The target was coproheme decarboxylase from Actinomycetota, possibly a single domain of it, with this sequence: MTIRGTYDLSGLRADADLMIWWHAETADQLQQAYSLFRRTKLGRALEPVWSNMALHRPAEFNRSHIPSLLADETPRAYVSVYPFVRSYDWYLLPDEDRRRMLADHGKMARGYPDVRANTVASFSLGDYEWILAFEADELHRIVDLMRHLRASEARIHVREEIPFFTGRRKDIAELIAGLA

The starting binder was an antibody Fv, numbered here sequentially along each chain: VH: QVQLPESGPRLVKPSETLSLTCSVSGESENWIFQVFTWIRQHPGKGLEWIGNIDVIRDTDYSPSLKTRLTISIDTSKNQFYLRLNSATAADTAVYYCARPPDFNEEPPLSPYELGVWGQGTTVTVSS VL: DIVMTQSPLSLPVTPGEPASISCRSSQSLLDSDGNNYLDWYLQKPGQSPQLLIYLASNRASGVPDRFSGSGSGTYFTLKISRVEAEDVGVYYCMQSIQVPFTFGQGTKVEIK

In silico complex, binder last:
């Protein structure tokens, strides 16, 4: 079980101050970690705002793709986490159309290699199809990428894409010391 | 697995401060769940819980020691400390540090499990 | 403070036979989450204590399945189905539901 980071959300969202991102080999380990955290003094003092579980599954058109969190990549200074749900007709489109739109989307992201992407499947595990986490050392790089991708044709096949949780990665003791 | 060596002076004079250091060797990626505990064992006797500290520096102290006791942590050095002021012969004991097991195999169900123990250090309070 | 009382305090055993140690608490160790906050430790001669059982009935990693814990509320039992020579030492129960955490007096298990 690995804690990829603890993130300071203070002032970036009115309803949340702290976000924790962890991953493990099994869902049971994730559930046990959550339960353990809730029993600590810190966990007892916090109110849950948003909690989602997702799985890494081979991508439909790129089976060898590995998200940054599993690729032994160093966590970045900032993260932006959000859910994602496709349009109702997306999965009914011809494979060649979906493949083309995803390839064009990926091509548009080539200018942003410093923004590390994590896309994980959440179908039937909660209310969303996908959970995304973008990591970068400079926050504006995530903003610039997201603005750039708004011109992607694949964008018309998005039904839900909120809420966003964006935060600065900090040591947990430093983070807690900074909270009011 | 992370080892927990204890270090500090083995002989302390009465009225002086007993000071011990527990070092957490290696990095613990799951340290937000860690509660670090001091336990002692008087000669020929059972185990006595002294107190604990977590990563946000919240402490619990044994009421019998509370007025003399300070437990602290330095996360940058991966160390936590025991200070017991005004030592007496009654403080002669083997001192252990302990913590919950690592999550590398299975997550513990409680943050207060003492799954990893140091080797212990004997402190004698004597003139 | 919660007083933890172990019985027996001394338990001579014959290898291959079962053994049982009880632990009684002055207050219930059952929390509103459904767990009993009672752990068992073994201190072998010349060694640091080691965790055997946590939350009354769960074996710690690497602990042989001949060890089992049971009980709820104020009465708990550690059982060894077939004692081996390496099982000698002092067994302690500890409660972690309420500060200060407290240990039982210990049960010394030794070969007859």

The site combined helices with two strand segments. In the starting model, VH Ile32 and Phe33 lay against a hydrophobic patch that included target Ile3, Trp22 and Phe37, while VH Val55 and Ile56 covered target Leu42, Ile172 and Ile176. CDR-H3 ran along target Gln32, Ala33, Leu36 and Arg39. Salt bridges joined VH Asp60 to target Lys41 and VL Asp33 to target Arg39. All structures and binding changes described here were computed predictions, and none was measured in the lab.

The first design changed VH Tyr112 to His, in CDR-H3, and was predicted to destabilize the complex severely. The tyrosine had only grazed target Lys41, yet with histidine the Fv could not be placed reliably. So light a contact did not explain the loss, though the larger ring may have supported the loop. The starting Fv remained the current lead.

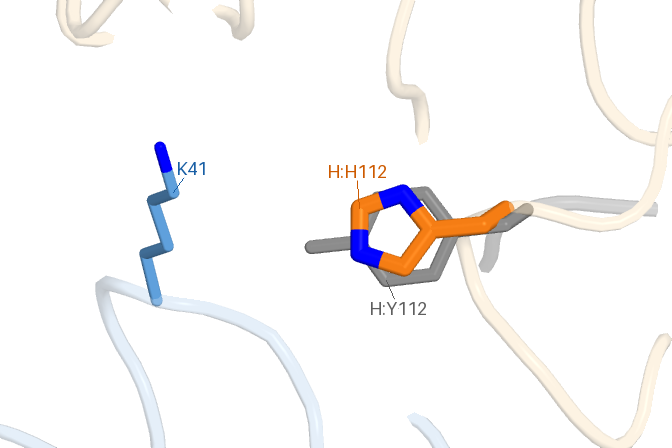
VH Tyr112 to His is shown near target Lys41, with the old side chain in gray, the new one in orange and the target in blue. These views use one predicted model apiece and draw its polar contacts as dashes; only those that persist from model to model count as bonds in the text.

The next design combined VH Asp54 to Asn, VH Pro111 to Gly and VL Tyr37 to Thr, and the result was a predicted loss. Asp54 in CDR-H2 had brushed target Lys41, Pro111 in CDR-H3 had rested on target Leu36, Arg39 and Thr40, and Tyr37 in CDR-L1 had hydrogen-bonded to that arginine. No dependable binding mode emerged. Removing a charge, loosening a loop or shortening a hydrogen-bonding side chain could each have been responsible, and none of the three was kept.

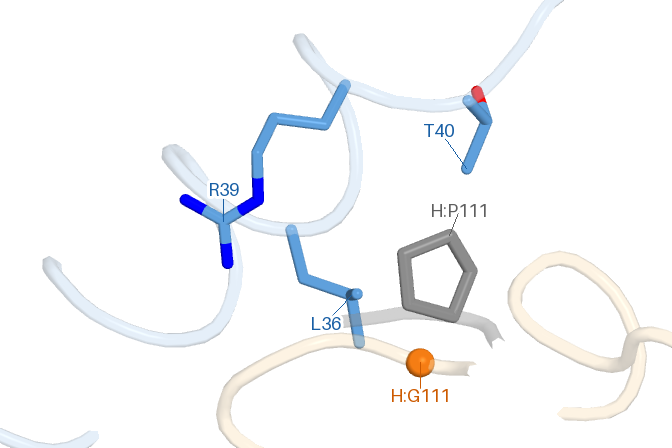
VH Pro111 to Gly is shown with target Leu36, Arg39 and Thr40.

Changing VH Asn30 to Asp, in CDR-H1, was expected to enhance affinity. A marginal contact with target Ile3 gave way to an equally marginal one with target Met1, and VH Ile32 lost its contact with target Trp22. These shifts did not account for the gain, although a negative charge might have suited the nearby amino terminus of the modelled target chain. This design became the current lead.

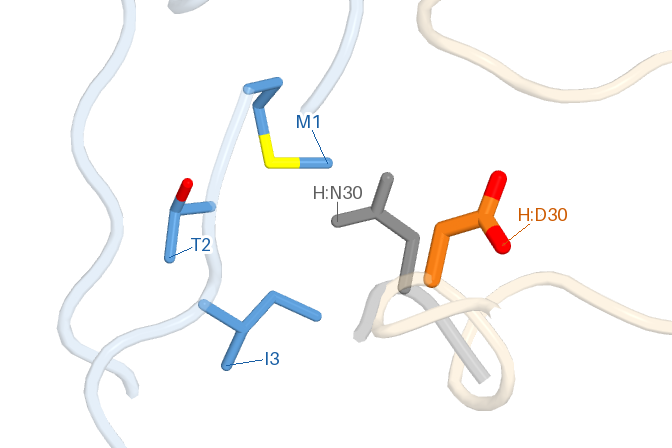
VH Asn30 to Asp appears beside target Met1, Thr2 and Ile3.

One position earlier, VH Glu29 to Asp brought a further predicted gain. Glutamate had skimmed target Thr2 and Ile3, whereas aspartate settled against Thr2. VH Trp31 also gained a contact with target Ile172, and VH Ile32 returned to target Trp22. Since the charge was unchanged, the shorter side chain probably let CDR-H1 sit more snugly. The current lead now carried both VH Asp29 and Asp30.

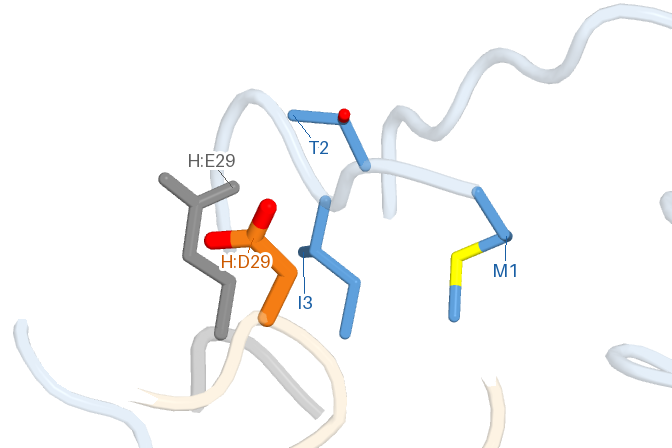
VH Glu29 to Asp is drawn with target Met1, Thr2 and Ile3.

In CDR-H3, VH Pro108 to Leu was predicted to destabilize the complex. Proline had lain against target Leu36, which the larger leucine hardly reached. The contacts just gained by VH Trp31 and Ile32 disappeared as well. Proline restricts the backbone, and that shape may have mattered more here than extra hydrophobic bulk. The substitution was dropped.

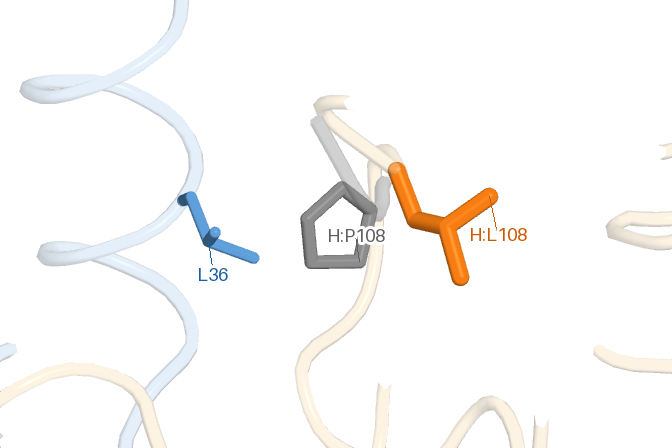
VH Pro108 to Leu is shown next to target Leu36.

A design with VH Ser110 to Gln was expected to reduce affinity sharply. Serine had made only glancing contact with target Leu36, and the glutamine variant had no trustworthy placement. A long polar side chain may have been hard to accommodate in this part of CDR-H3. The current lead stood.

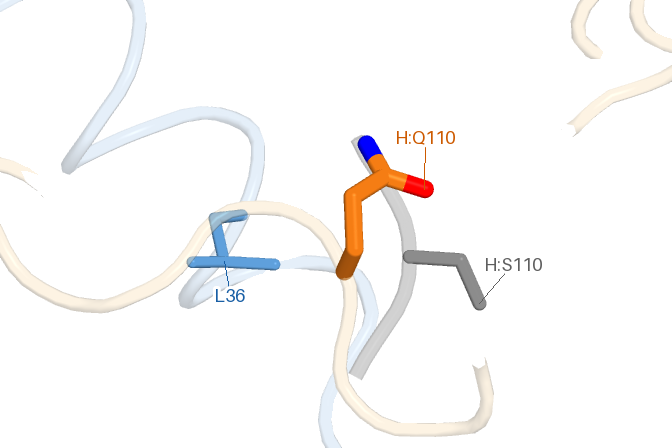
VH Ser110 to Gln is shown near target Leu36, with the variant laid onto the earlier design's pose.

At the same position, VH Ser110 to Thr left predicted affinity essentially unchanged. Threonine lightly touched target Arg39 as well as Leu36, while VH Ile32 slipped off target Trp22. Taken with the glutamine result, this suggested that the position had room for a small hydroxyl-bearing residue but not a long one. Serine was retained.

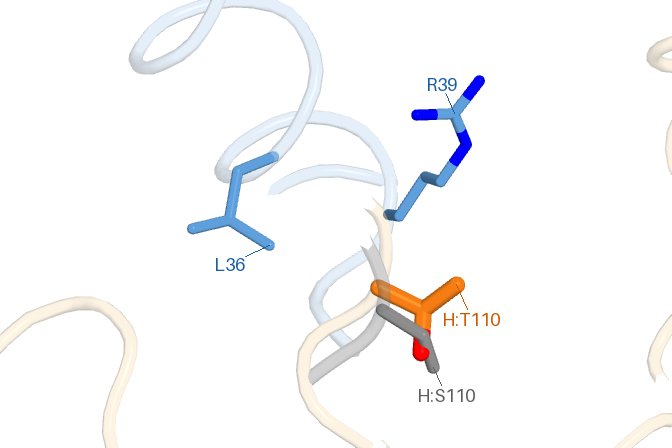
VH Ser110 to Thr appears with target Leu36 and Arg39.

The substitution of VH Pro107 to Leu produced a large predicted loss. Proline had sat against target Gln32, and with leucine the binding mode became uncertain. As at the neighbouring position, the ring probably helped hold CDR-H3 in a shape that fitted the helix. Proline stayed.

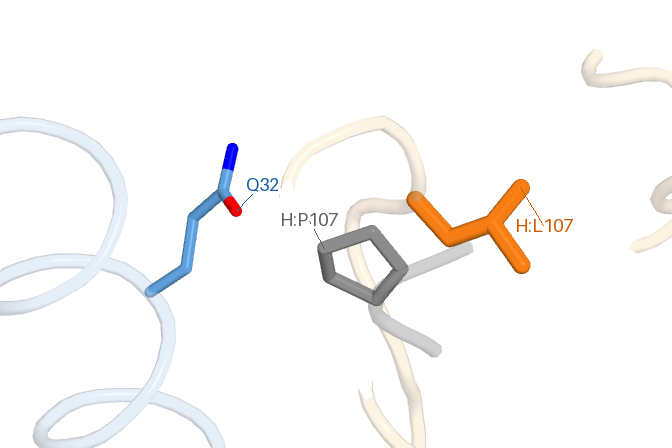
VH Pro107 to Leu is drawn beside target Gln32.

Next, VH Phe103 to Leu was predicted to destabilize the complex greatly. The aromatic ring in the current lead spanned target Met1, Gln32, Ala33 and Leu36, linking the chain terminus to the helix. The leucine design could not be positioned with confidence and was set aside. Hydrophobicity alone was apparently insufficient where a broad, flat ring had fitted.

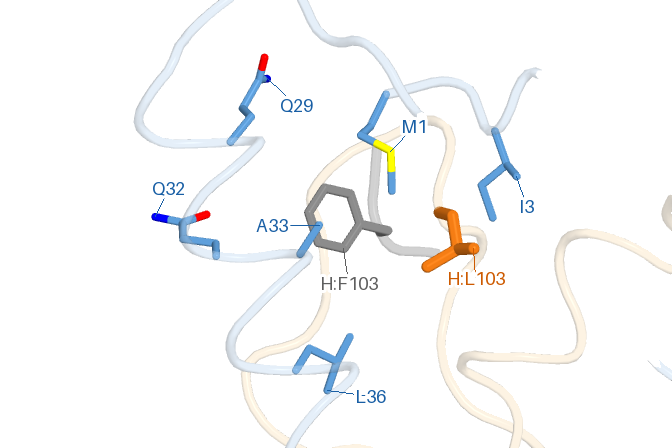
VH Phe103 to Leu is shown among target Met1, Ile3, Gln29, Gln32, Ala33 and Leu36.

Another design joined VH Asp30 to Val, VH Asn104 to Val and VH Leu109 to Glu, and was expected to reduce affinity markedly. Asp30 had scarcely reached target Met1, whereas Asn104 had both leaned on it and hydrogen-bonded to its backbone. Leu109 had used its own backbone to bond with target Arg39. The variant yielded no reliable complex. Valine could not have supplied the asparagine's side-chain hydrogen bond, but with simultaneous changes the cause remained open. All three were discarded.

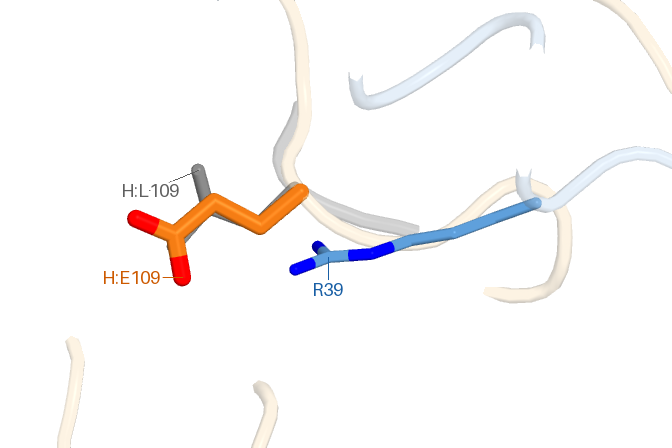
VH Leu109 to Glu is shown with target Arg39.

The combination of VH Asp30 to Leu, VH Leu109 to Val and VL Tyr37 to Trp was predicted to stabilize the complex. Leu30 nestled against target Met1 and Ile3, a natural match of nonpolar side chains, and Val109 preserved the backbone hydrogen bond to target Arg39. Trp37 lay against that arginine, which the tyrosine had only brushed in the current lead. Meanwhile, VL Asp33 lost its salt bridge to the arginine, and VH Asp29 and Ile32 lost their packing with target Thr2 and Trp22, respectively. No single substitution could be credited, and all three passed into the current lead.

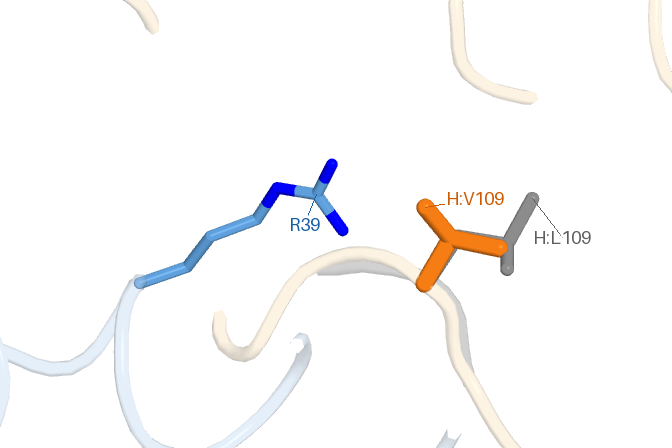
VH Leu109 to Val is shown with target Arg39.

On this background, VH Asn104 to Leu gave a large predicted loss. Asparagine had rested on target Met1 and bonded to its backbone, while leucine kept no consistent contact with the target. The two side chains are similar in size, so the polar amide was probably what held this part of CDR-H3 in place. Asparagine was kept.

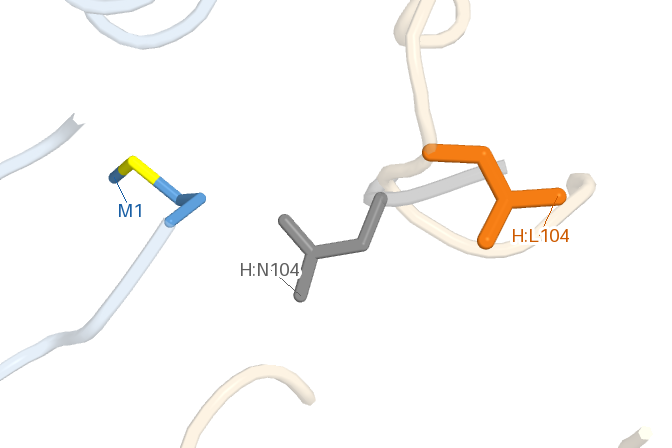
VH Asn104 to Leu appears next to target Met1.

Changing VH Leu30 to Ala was expected to reduce affinity substantially. Leucine had covered target Met1 and Ile3, but alanine made only faint contact with Ile3. Lost hydrophobic packing was a plausible cause in this background, although earlier leads had managed with little contact from asparagine or aspartate. Alanine may have offered neither the reach of leucine nor the polar group of those residues. Leucine remained.

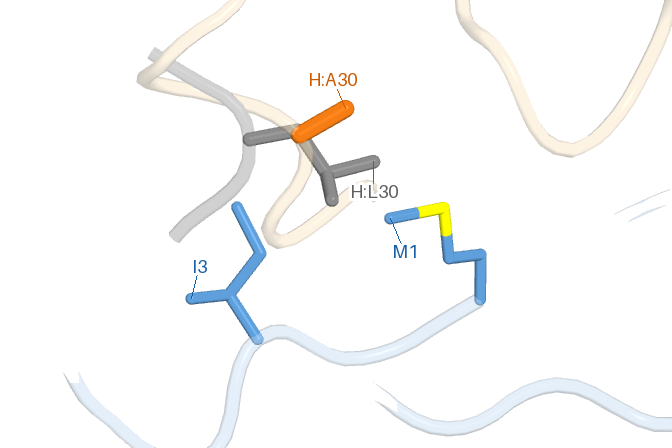
VH Leu30 to Ala is drawn with target Met1 and Ile3.

Reverting VL Trp37 to Tyr was predicted to stabilize the complex. The tryptophan's packing against target Arg39 was replaced by a hydrogen bond, and VL Asp33 recovered its salt bridge to the same residue. The arginine therefore seemed better served by polar partners than by a larger ring. The result also implied that the earlier three-part gain had come from one or both of the VH substitutions. This design became the current lead.

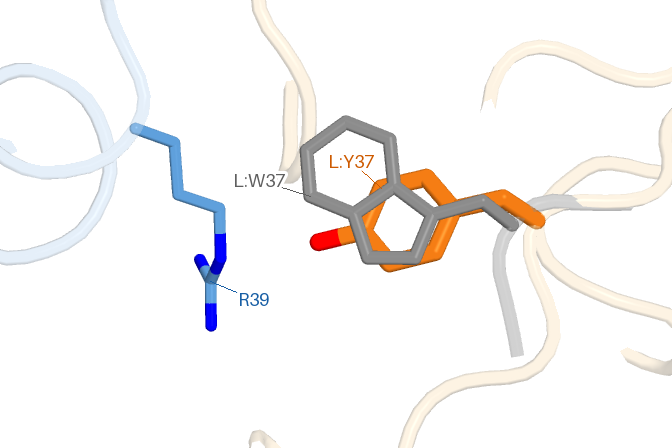
VL Trp37 to Tyr is shown beside target Arg39.

A design with VH Tyr112 to Arg showed a large predicted loss and was not adopted. Tyrosine had made only slight contact with target Arg39 and Lys41, and with arginine no credible binding mode was found. Repulsion from those positive residues was possible, but mostly neutral histidine had also fared badly. A structural role for tyrosine fitted both results better, though the contacts could not establish it.

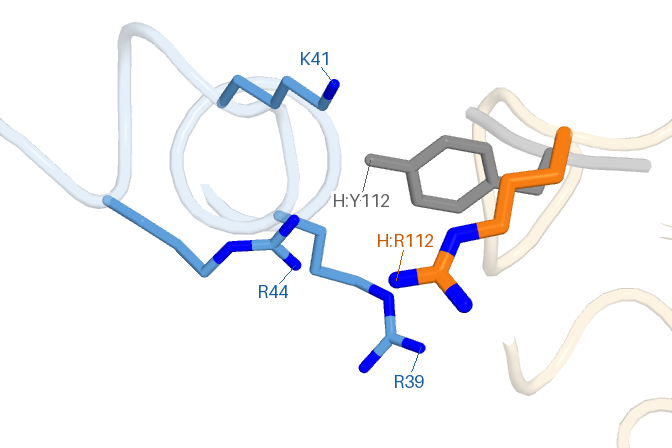
VH Tyr112 to Arg appears with target Arg39, Lys41 and Arg44.

The best design overall was the one obtained by restoring VL Tyr37. It differed from the start by VH Glu29 to Asp, Asn30 to Leu and Leu109 to Val, and it showed a large predicted gain over the starting Fv, with a confidently modelled interface. Its sequence was: VH: QVQLPESGPRLVKPSETLSLTCSVSGESDLWIFQVFTWIRQHPGKGLEWIGNIDVIRDTDYSPSLKTRLTISIDTSKNQFYLRLNSATAADTAVYYCARPPDFNEEPPVSPYELGVWGQGTTVTVSS VL: DIVMTQSPLSLPVTPGEPASISCRSSQSLLDSDGNNYLDWYLQKPGQSPQLLIYLASNRASGVPDRFSGSGSGTYFTLKISRVEAEDVGVYYCMQSIQVPFTFGQGTKVEIK

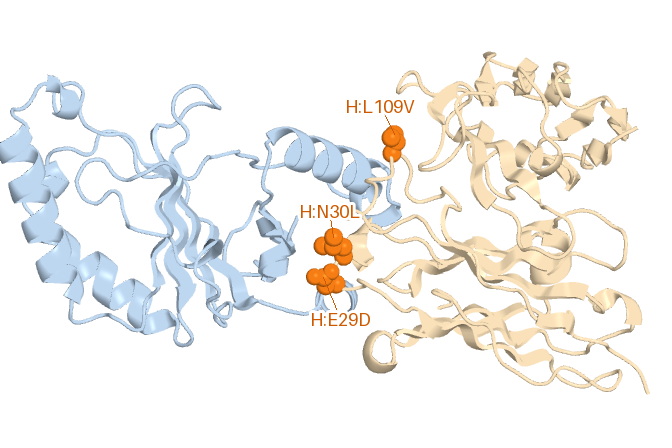
The whole final complex is shown with the target in pale blue, the binder in pale orange and the side chains that differ from the start as orange spheres.

Against this target, the predictions favored a hydrophobic centre with specific polar contacts around it. VH Ile32, Phe33, Val55 and Ile56 covered the nonpolar surface, although they were never varied. Near the target's first residues, the preferred side chains were a short acid at VH 29, leucine at VH 30, an aromatic ring at VH 103 and a hydrogen-bonding amide at VH 104. Target Lys41 was paired with VH Asp58 and Asp60, and target Arg39 with VL Asp33, VL Tyr37 and the backbone of VH Val109.

Along the helix, the predictions favored keeping VH Pro107 and Pro108, a small residue at VH 110 and tyrosine at VH 112. The case for VH Pro111 was less certain, since it was replaced only in combination. The changes to avoid were leucine in place of those tested prolines, Phe103 or Asn104 of VH, alanine at VH 30 and tryptophan at VL 37. Even residues with little target contact, such as VH Ser110 and Tyr112, could not be changed freely without a predicted cost.